Replacements in a minibinder against an Arc family DNA-binding protein

The target is an Arc family DNA-binding protein from Acinetobacter, possibly one domain of it: MSEDAQMKLRLPPELKDQIEERARDNKRTMNGEIVHIIENAITSESAQYFSWQRFSSMSEANCVDQLNQYLRENPEAKVQSVSIVNTGKIFSLYVFIRAKRPKRLL
The starting minibinder, 68 residues long, is: QRIRRLSPREALRRMLDAFLAEFGGSRKFSPDERALVRLFERLLEEDGDDEVIDAAVDALFNLYQRAQ

This is the structural model for those sequences.
């Protein structure tokens, strides 16, 4: 039993041409390529990405205060590691963060 | 609290590994950016001054931010 839904989609001509070329290059039908793009976009919207944040201060405590403020402003961020580097002049707290990827087309 | 204390060299290595894992195969880099990556790799191979390595970490951090 097929569970595929159908819909009519209007595309700017230039975009349609680009998708058709991409479909040919990927050896997919036009419909298959569009489904692939949409699935990747949905997956990327919920996908994780990693980034570094840096908080520097002459005080280690102030570095931590800055990190805590960042986390309050970014409640979806998940800290993966926290590292501190002291060069003798300043502390730099490097934080590796996993967060939800905002948006990406593949 | 689980704060990992790293030397500047270890911080450079970890951040460079993360950078290359995320962007190394899928991003076009300018000649200057490629030269920076090669410099970072060479600094990791050499027994360099911590102040130079710390400057390299800062440069890589800024590159990482621009790549996102």
């Amino acid at each position: 039993m097929s569970e595929d839904a159908q819909m009519k989609l209007r595309l700017p001509p230039e975009l349609k041409d680009q998708i058709e070329e991409r479909a040919r290059d990927n050896k997919r039908t036009m419909n298959g390529e569009i489904v692939h793009i949409i699935e990747n976009a949905i997956t990327s919207e919920s996908a994780q990405y990693f980034s570094w944040q840096r908080f520097s201060s002459m005080s280690e405590a102030n570095c931590v205060d800055q990190l805590n403020q960042y986390l309050r402003e970014n409640p979806e961020a998940k800290v993966q590691s926290v590292s501190i580097v002291n060069t003798g002049k300043i502390f730099s707290l490097y934080v590796f963060i996993r967060a939800k990827r905002p948006k990406r087309l593949l | 609290q689980r704060i990992r204390r790293l030397s500047p060299r270890e911080a450079l290595r970890r951040m460079l590994d993360a950078f290359l894992a995320e962007f190394g195969g899928s991003r076009k880099f300018s000649p200057d950016e490629r030269a920076l990556v090669r410099l970072f790799e060479r600094l990791l191979e050499e027994d360099g001054d911590d102040e130079v390595i710390d400057a390299a970490v800062d440069a890589l951090f800024n590159l990482y931010q621009r790549a996102q």
Every structure and every outcome below was computed from predicted models of the binding interface; none was measured.

1. Step 1 made one replacement in the starting design, Leu6→Arg, in the loop at the binder's N-terminus. The variant was predicted to bind the target less avidly than the best design so far, which at this point was the starting design itself. Neither version settled into a dependable modelled pose, so there are no contacts to compare at position 6, and the cause of the loss stays open. Leu6 was kept.

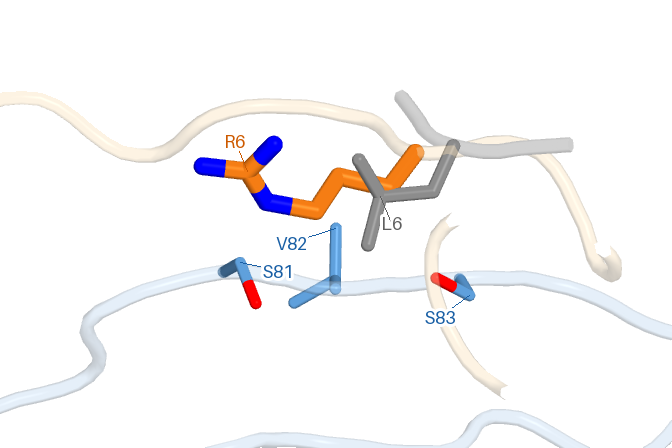
Leu6→Arg on the binder, with the old side chain in gray, the new one in orange and the target's Ser81, Val82 and Ser83 in blue; the old binder is laid onto the new pose. These views use one predicted model apiece and draw its polar contacts as dashes; a bond that most other predictions lack is treated as absent in the text.

2. Step 2 paired Arg14→Thr, in the binder's first helix, with Gln65→Val, in its third. Scored against the target, the double variant showed no predicted change in affinity of note. Both replacements remove polar reach, and Arg14→Thr also removes a positive charge. Again neither design gave a reliable pose, so the models cannot say whether these side chains met the target at all. Neither replacement was carried forward.

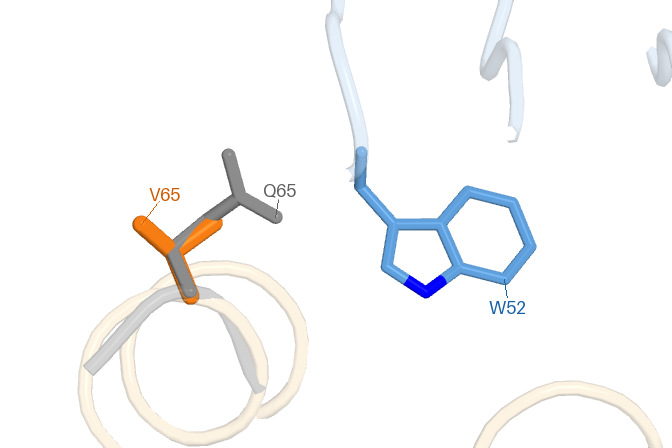
Gln65→Val on the binder near the target's Trp52, with the old binder laid onto the new pose.

3. Step 3 paired Arg14→His, in the first helix, with Gln68→Asn, at the binder's C-terminal end. After these replacements the binder was predicted to show a gain in affinity over the best design so far. Contacts could now be read: the binder's His14 lay against the target's Trp52, and its Asn68 against the target's Tyr49. An aromatic histidine plausibly suits a tryptophan neighbor, but the two changes came together and neither can claim the gain. Both were carried forward.

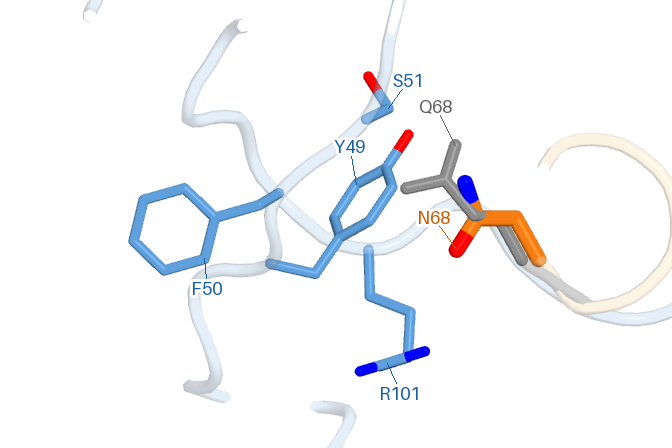
Gln68→Asn on the binder, with the target's Tyr49, Phe50, Ser51 and Arg101; the old binder is laid onto the new pose.

4. Step 4 tested Phe61→Leu, in the binder's third helix. Benchmarked against the best design so far, the variant ranked about equally for predicted binding. Phe61 had touched the target's Trp52, Gln53, Arg54 and Tyr94; Leu61 kept only Trp52 and Arg54. A hydrogen bond from the binder's Gln65 to the backbone of Trp52 also disappeared. Those losses would suggest a weaker design, so the contacts do not explain the parity, though leucine does keep the position nonpolar. Phe61 stayed.

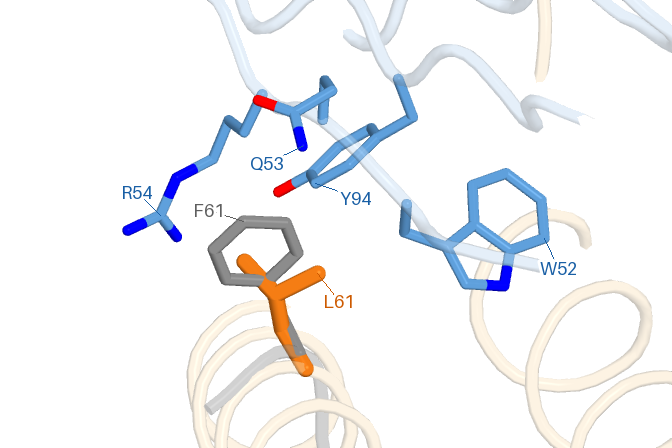
Phe61→Leu on the binder, with the target's Trp52, Gln53, Arg54 and Tyr94.

5. Step 5 combined Ile3→Arg, in the N-terminal loop, with Asn68→Asp, at the other end of the binder. Predicted binding to the target diminished sharply. In the best design so far, Ile3 sat among the target's Val82, Ile84 and Leu93, while Asn68 rested on Tyr49. The variant had no trustworthy pose, so its new contacts are unknown. A charged arginine is probably a poor match for three nonpolar neighbors, but the step cannot separate that effect from the change at 68. Both replacements were dropped.

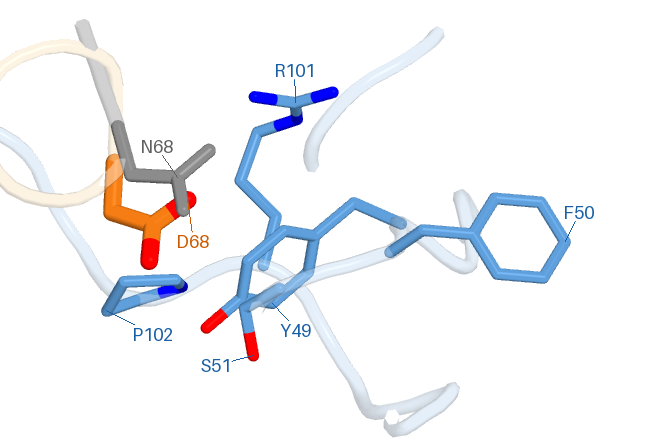
Asn68→Asp on the binder, with the target's Tyr49, Phe50, Ser51, Arg101 and Pro102; the variant is laid onto the earlier design's pose.

6. Step 6 made two replacements in the third helix, Asp54→Glu and Phe61→Met. The variant was predicted to bind the target about as well as the best design so far. Glu54 kept Asp54's contact with the target's Thr87 and added a hydrogen bond to it. Met61 kept all four of Phe61's neighbors: Trp52, Gln53, Arg54 and Tyr94. Elsewhere, the binder's Tyr64 gained Phe96 and the backbone of Asn68 gained a hydrogen bond to Arg101, while Ala18 lost Phe96 and Gln65 lost its bond to the backbone of Trp52. These gains and losses may roughly offset each other. Neither replacement was carried forward.

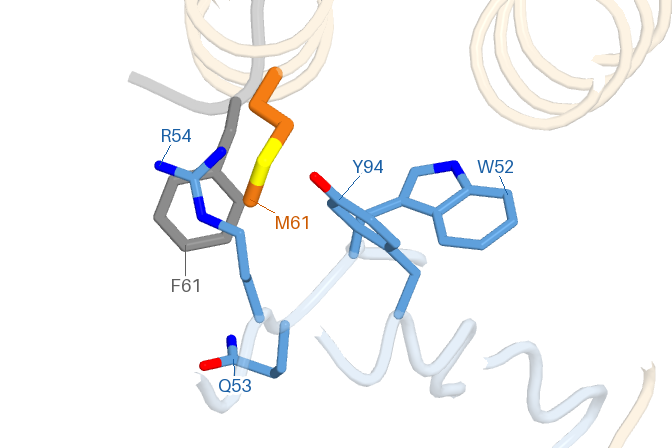
Phe61→Met on the binder, with the target's Trp52, Gln53, Arg54 and Tyr94.

7. Step 7 tested Arg4→Tyr, in the N-terminal loop. Scored against the target, the variant showed a predicted loss in affinity. Arg4 had met the target through its backbone, which shared hydrogen bonds with the backbones of Val82 and Ile84, both on a target strand. With tyrosine in place, no dependable pose emerged, so it is unclear whether that pairing survived. Since the recorded contacts of Arg4 did not involve its side chain, they do not explain why tyrosine fared worse. Arg4 stayed.

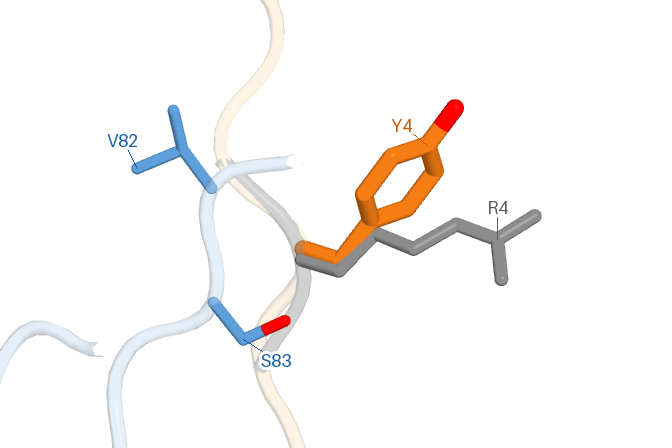
Arg4→Tyr on the binder, with the target's Val82 and Ser83.

8. Step 8 tested Arg2→Leu, two positions earlier in the same loop. After this replacement the binder was predicted to show parity in affinity with the best design so far. Arg2 had only grazed the target's Val82, and Leu2 did no more. A side chain with so little contact probably has little influence, even when its charge is removed. Arg2 was retained.

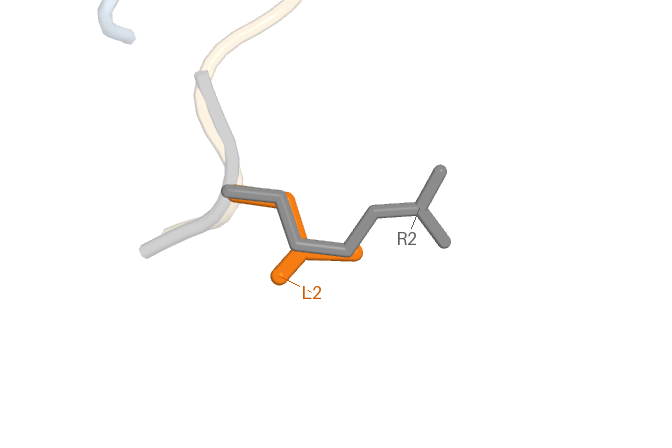
Arg2→Leu on the binder, where no target residue is close enough to be drawn.

9. Step 9 returned to position 6 with Leu6→Gly. Benchmarked against the best design so far, the variant ranked far lower for predicted binding. Leu6 had rested on the target's Ser83, and its backbone shared hydrogen bonding with the backbone of Ile84. The glycine variant had no reliable pose, so neither contact could be confirmed. Glycine has no side chain to offer Ser83 and makes a loop more flexible, either of which may have hurt. Leu6 stayed.

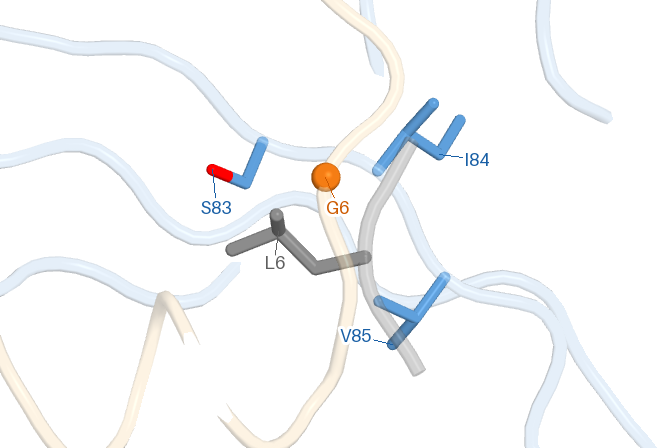
Leu6→Gly on the binder, with the target's Ser83, Ile84 and Val85.

10. Step 10 brought back two earlier replacements as a new pair, Leu6→Arg and Phe61→Met. Predicted binding to the target was enhanced. Arg6 kept Leu6's contact with the target's Ser83 and its backbone pairing with Ile84, and added a hydrogen bond to Ser83, a polar partner that plausibly suits arginine. Met61 kept Trp52, Arg54 and Tyr94 but let go of Gln53. Around them, the binder's Phe23 reached Phe50, and Tyr64 gained Phe96 and a hydrogen bond to Trp52; in exchange, Gln1 lost Val82, Met15 lost Tyr94 and Asp54 lost Thr87. Leu6→Arg had fared worse alone in the starting design, and Phe61→Met had merely held level beside Asp54→Glu, so the credit cannot be divided. Both were carried forward.

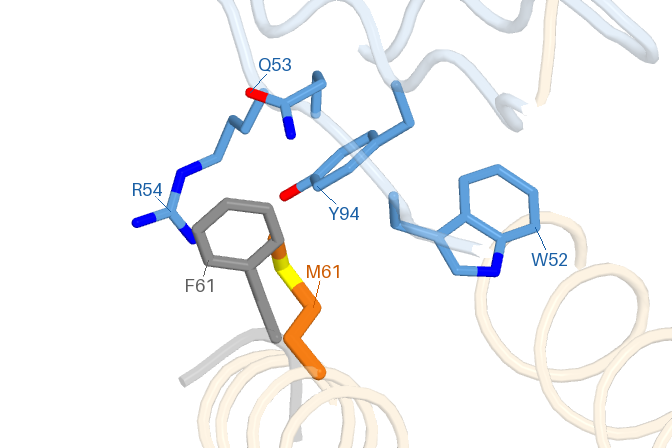
Phe61→Met on the binder, with the target's Trp52, Gln53, Arg54 and Tyr94.

11. Step 11 tested Arg5→Met, in the N-terminal loop. The variant was predicted to bind the target far less avidly than the best design so far. Arg5 had formed a salt bridge with Glu60, on a target helix, and had also lain against Ile84. Methionine could still be a nonpolar neighbor for Ile84, but it has no charge to pair with Glu60, which is the likely reason for the loss. The variant's own pose was not dependable. Arg5 stayed.

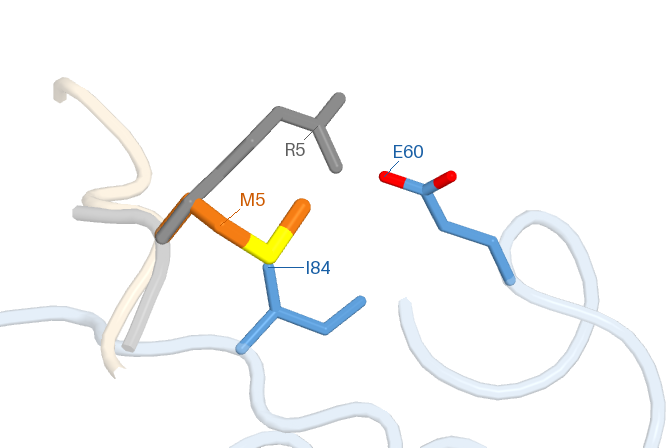
Arg5→Met on the binder, with the target's Glu60 and Ile84.

12. Step 12 combined Arg4→Lys, in the N-terminal loop, with Asn68→Asp, at the C-terminal end. Scored against the target, the double variant showed a predicted loss in affinity. Lys4 kept the backbone hydrogen bonds with Val82 and Ile84. Asn68 had touched Tyr49, bonded through its side chain to the backbone of Phe50, and bonded through its own backbone to Arg101; Asp68 kept only the bond to Phe50. Met61 picked up Gln53, while Phe23 lost Phe50. The visible damage is mostly at position 68, but the pair was not separated. Neither replacement was kept.

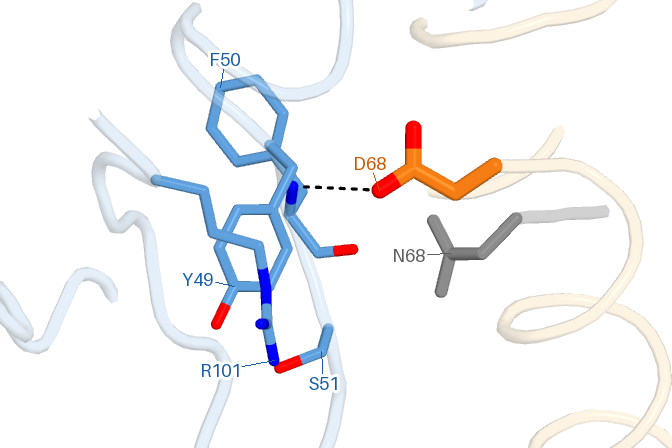
Asn68→Asp on the binder, with the target's Tyr49, Phe50, Ser51 and Arg101.

13. Step 13 tested Ala11→Leu, in the first helix. After this replacement the binder was predicted to show a gain in affinity over the best design so far. Ala11 had scarcely reached the target's Val85, whereas Leu11 lay firmly against both Val85 and Tyr94. The binder's Ile3 also gained contact with Leu93. The larger nonpolar side chain probably fills space that alanine left unused. As the only change made, Ala11→Leu can take the credit for this predicted gain, and it was carried forward.

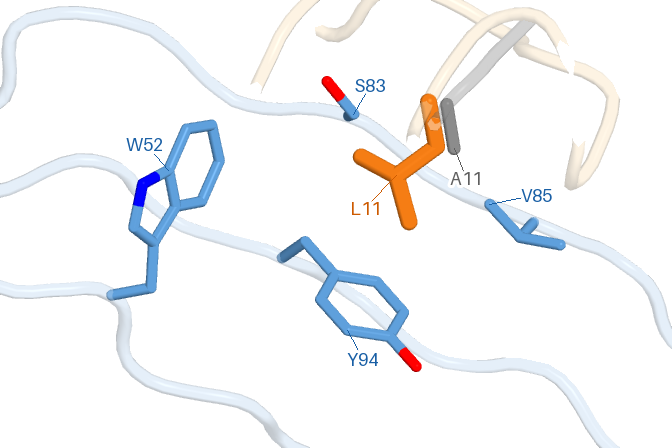
Ala11→Leu on the binder, with the target's Trp52, Ser83, Val85 and Tyr94.

14. Step 14 combined Tyr64→Leu, in the third helix, with Asn68→Glu, at the C-terminal end. Benchmarked against the best design so far, the variant ranked lower for predicted binding. Tyr64 had touched the target's Phe50, Trp52 and Phe96 and hydrogen-bonded to Trp52; Leu64 kept only its contact with Trp52. Glu68 held no lasting contact, giving up Asn68's links to Tyr49, Phe50 and Arg101. Losing an aromatic ring among aromatic neighbors may have contributed, but both sites lost contacts and their shares are unknown. Neither replacement was kept.

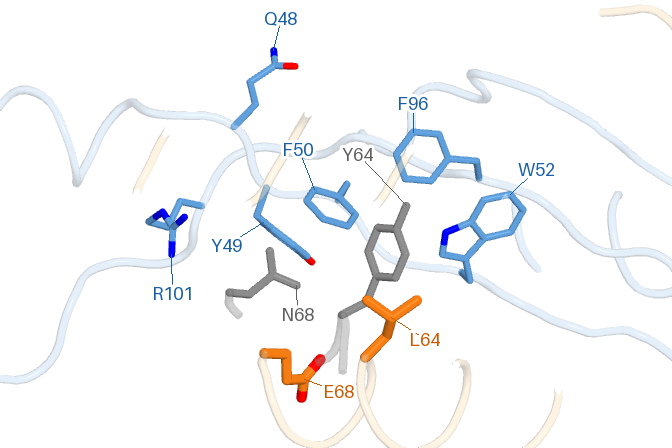
Tyr64→Leu and Asn68→Glu on the binder, with the target's Gln48, Tyr49, Phe50, Trp52, Phe96 and Arg101.

15. Step 15 tested His14→Arg, restoring the starting residue in the first helix. Predicted binding to the target diminished. His14 had lain against Trp52 and hydrogen-bonded to Ser81, on a target strand; Arg14 only brushed Ser81. Other contacts went too: Phe23 with Phe50, the Tyr64 hydrogen bond to Trp52, and the bond from the Asn68 backbone to Arg101. Histidine, with its aromatic ring and polar nitrogens, seems better suited to this mixed pair of neighbors. His14 stayed.

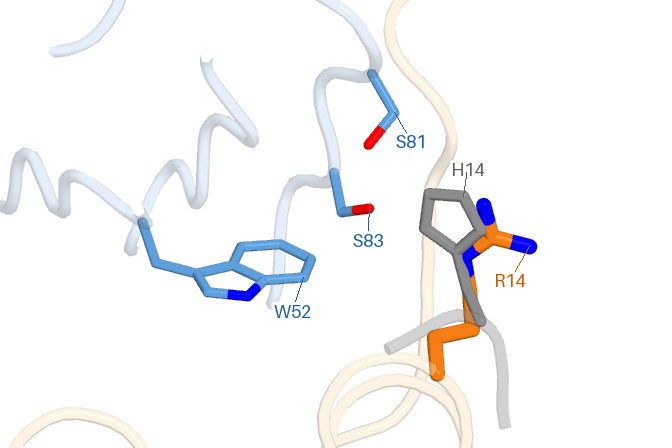
His14→Arg on the binder, with the target's Trp52, Ser81 and Ser83.

16. Step 16 combined Met15→Gln, in the first helix, with Asn68→Asp, at the C-terminal end. The variant was predicted to bind the target far less avidly than the best design so far. Gln15 still touched Trp52, as Met15 had, though a polar side chain is probably a less comfortable neighbor there. Asp68 had no lasting contact, so the links to Tyr49, Phe50 and Arg101 were gone, as was the Tyr64 hydrogen bond to Trp52. The models do not show which replacement mattered more. Neither was carried forward.

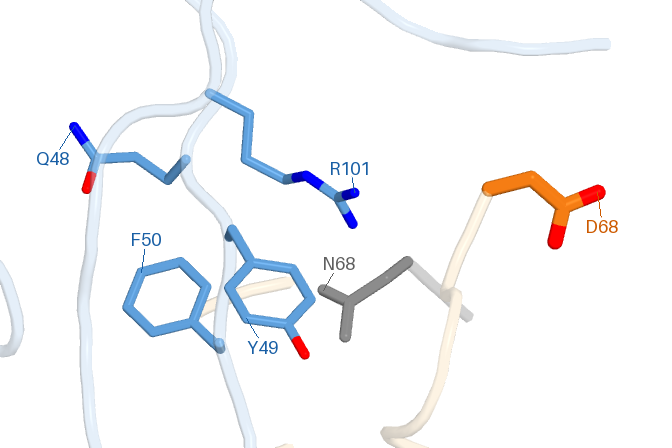
Asn68→Asp on the binder, with the target's Gln48, Tyr49, Phe50 and Arg101.

17. Step 17 tested Glu22→Ile, in the first helix. Scored against the target, the variant showed a predicted gain in affinity. Glu22 had touched Phe50; Ile22 touched both Phe50 and Phe96. A nonpolar side chain plausibly suits two phenylalanines better than a charged one does. The gain came despite losses elsewhere: Ile3 with Leu93, Phe23 with Phe50, and the Tyr64 hydrogen bond to Trp52. This was a single replacement, so the predicted gain belongs to it, and it was carried forward.

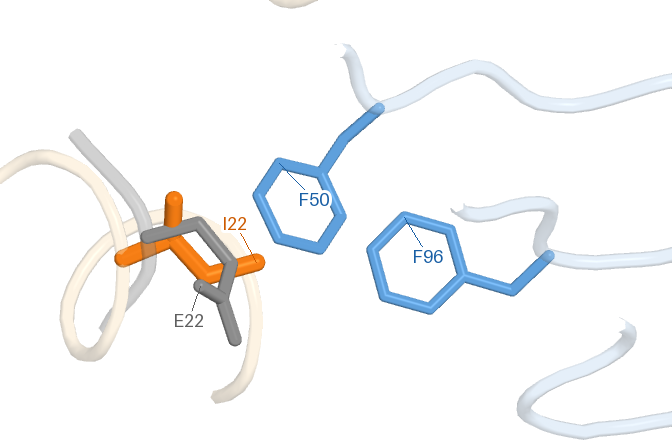
Glu22→Ile on the binder, with the target's Phe50 and Phe96.

18. Step 18 combined Ser26→Arg, near the end of the first helix, with Tyr64→Phe, in the third. After these replacements the binder was predicted to show parity in affinity with the best design so far. Ser26 had no lasting contact, and Arg26 came only marginally near the target's Glu45 and Phe50. Phe64 kept Tyr64's contacts with Trp52 and Phe96 and added Phe50. Keeping the aromatic ring may be why losing the hydroxyl cost nothing visible. Neither replacement was carried forward.

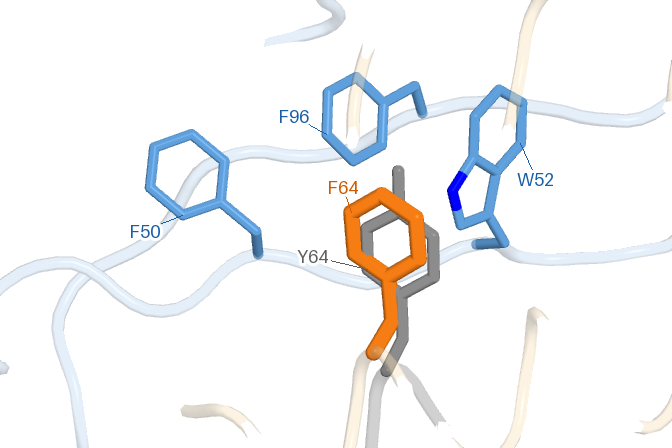
Tyr64→Phe on the binder, with the target's Phe50, Trp52 and Phe96.

19. Step 19 tested Pro8→Leu, in the first helix. Benchmarked against the best design so far, the variant ranked about equally for predicted binding. Pro8 had rested on the target's Val85; Leu8 did the same and added Thr87. One nonpolar side chain took over from another, which fits the small effect, and the extra contact brought no visible benefit. Pro8 stayed.

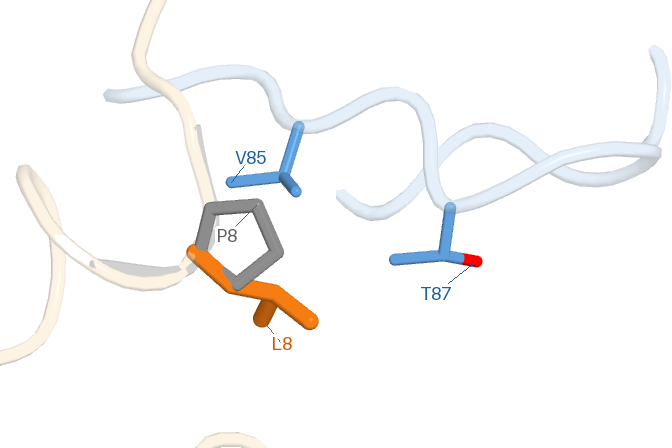
Pro8→Leu on the binder, with the target's Val85 and Thr87; the old binder is laid onto the new pose.

The overall best is therefore the design reached in step 17. It carries Leu6→Arg, Ala11→Leu, Arg14→His, Glu22→Ile, Phe61→Met and Gln68→Asn, and its predicted binding ranked far above that of the starting design: QRIRRRSPRELLRHMLDAFLAIFGGSRKFSPDERALVRLFERLLEEDGDDEVIDAAVDALMNLYQRAN

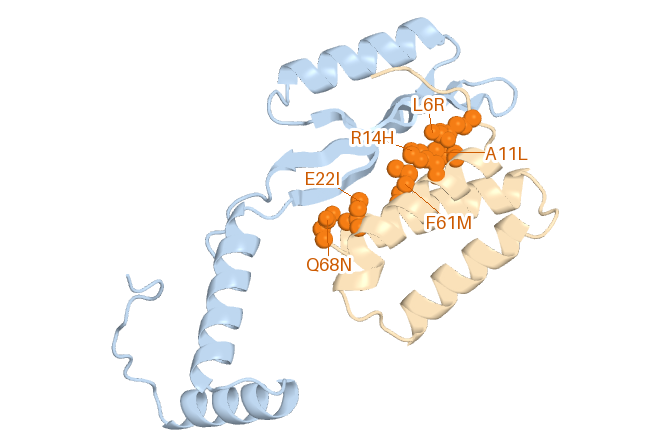
The whole final complex, with the target in pale blue, the binder in pale orange and the side chains that differ from the start as orange spheres.

What this target wants from a binder

The predictions favor a binder that meets the target in three places. The first is the N-terminal loop, where the backbones of residues 4 and 6 pair with the target strand around Val82 and Ile84. Here they favor a nonpolar residue at 3, arginine at 5 to face Glu60, and a side chain at 6 that can engage Ser83. Arginine at 6 did well only alongside methionine at 61, so that lesson is tentative; glycine at 6 is best avoided, as is losing the charge at 5.

The second is the first helix. Leucine at 11, against Val85 and Tyr94, and isoleucine at 22, against Phe50 and Phe96, are the best-supported choices, since each was tested alone. Histidine at 14 is favored over arginine beside Trp52 and Ser81. Methionine at 15 is a sensible choice to keep, although its replacement was tested only together with a change at 68.

The third is the third helix and the C-terminal end. Position 61 accepts leucine, methionine or phenylalanine, and position 64 seems to want an aromatic ring, with or without the hydroxyl. At 68, asparagine links to Tyr49, Phe50 and Arg101. Aspartate or glutamate there appeared only in variants that lost ground, always with a second replacement, so an acid is best avoided with some doubt. Its negative charge did not secure a contact with Arg101 in any readable model.

Positions 2 and 8 tolerated their replacements, so the predictions give little reason to spend effort there.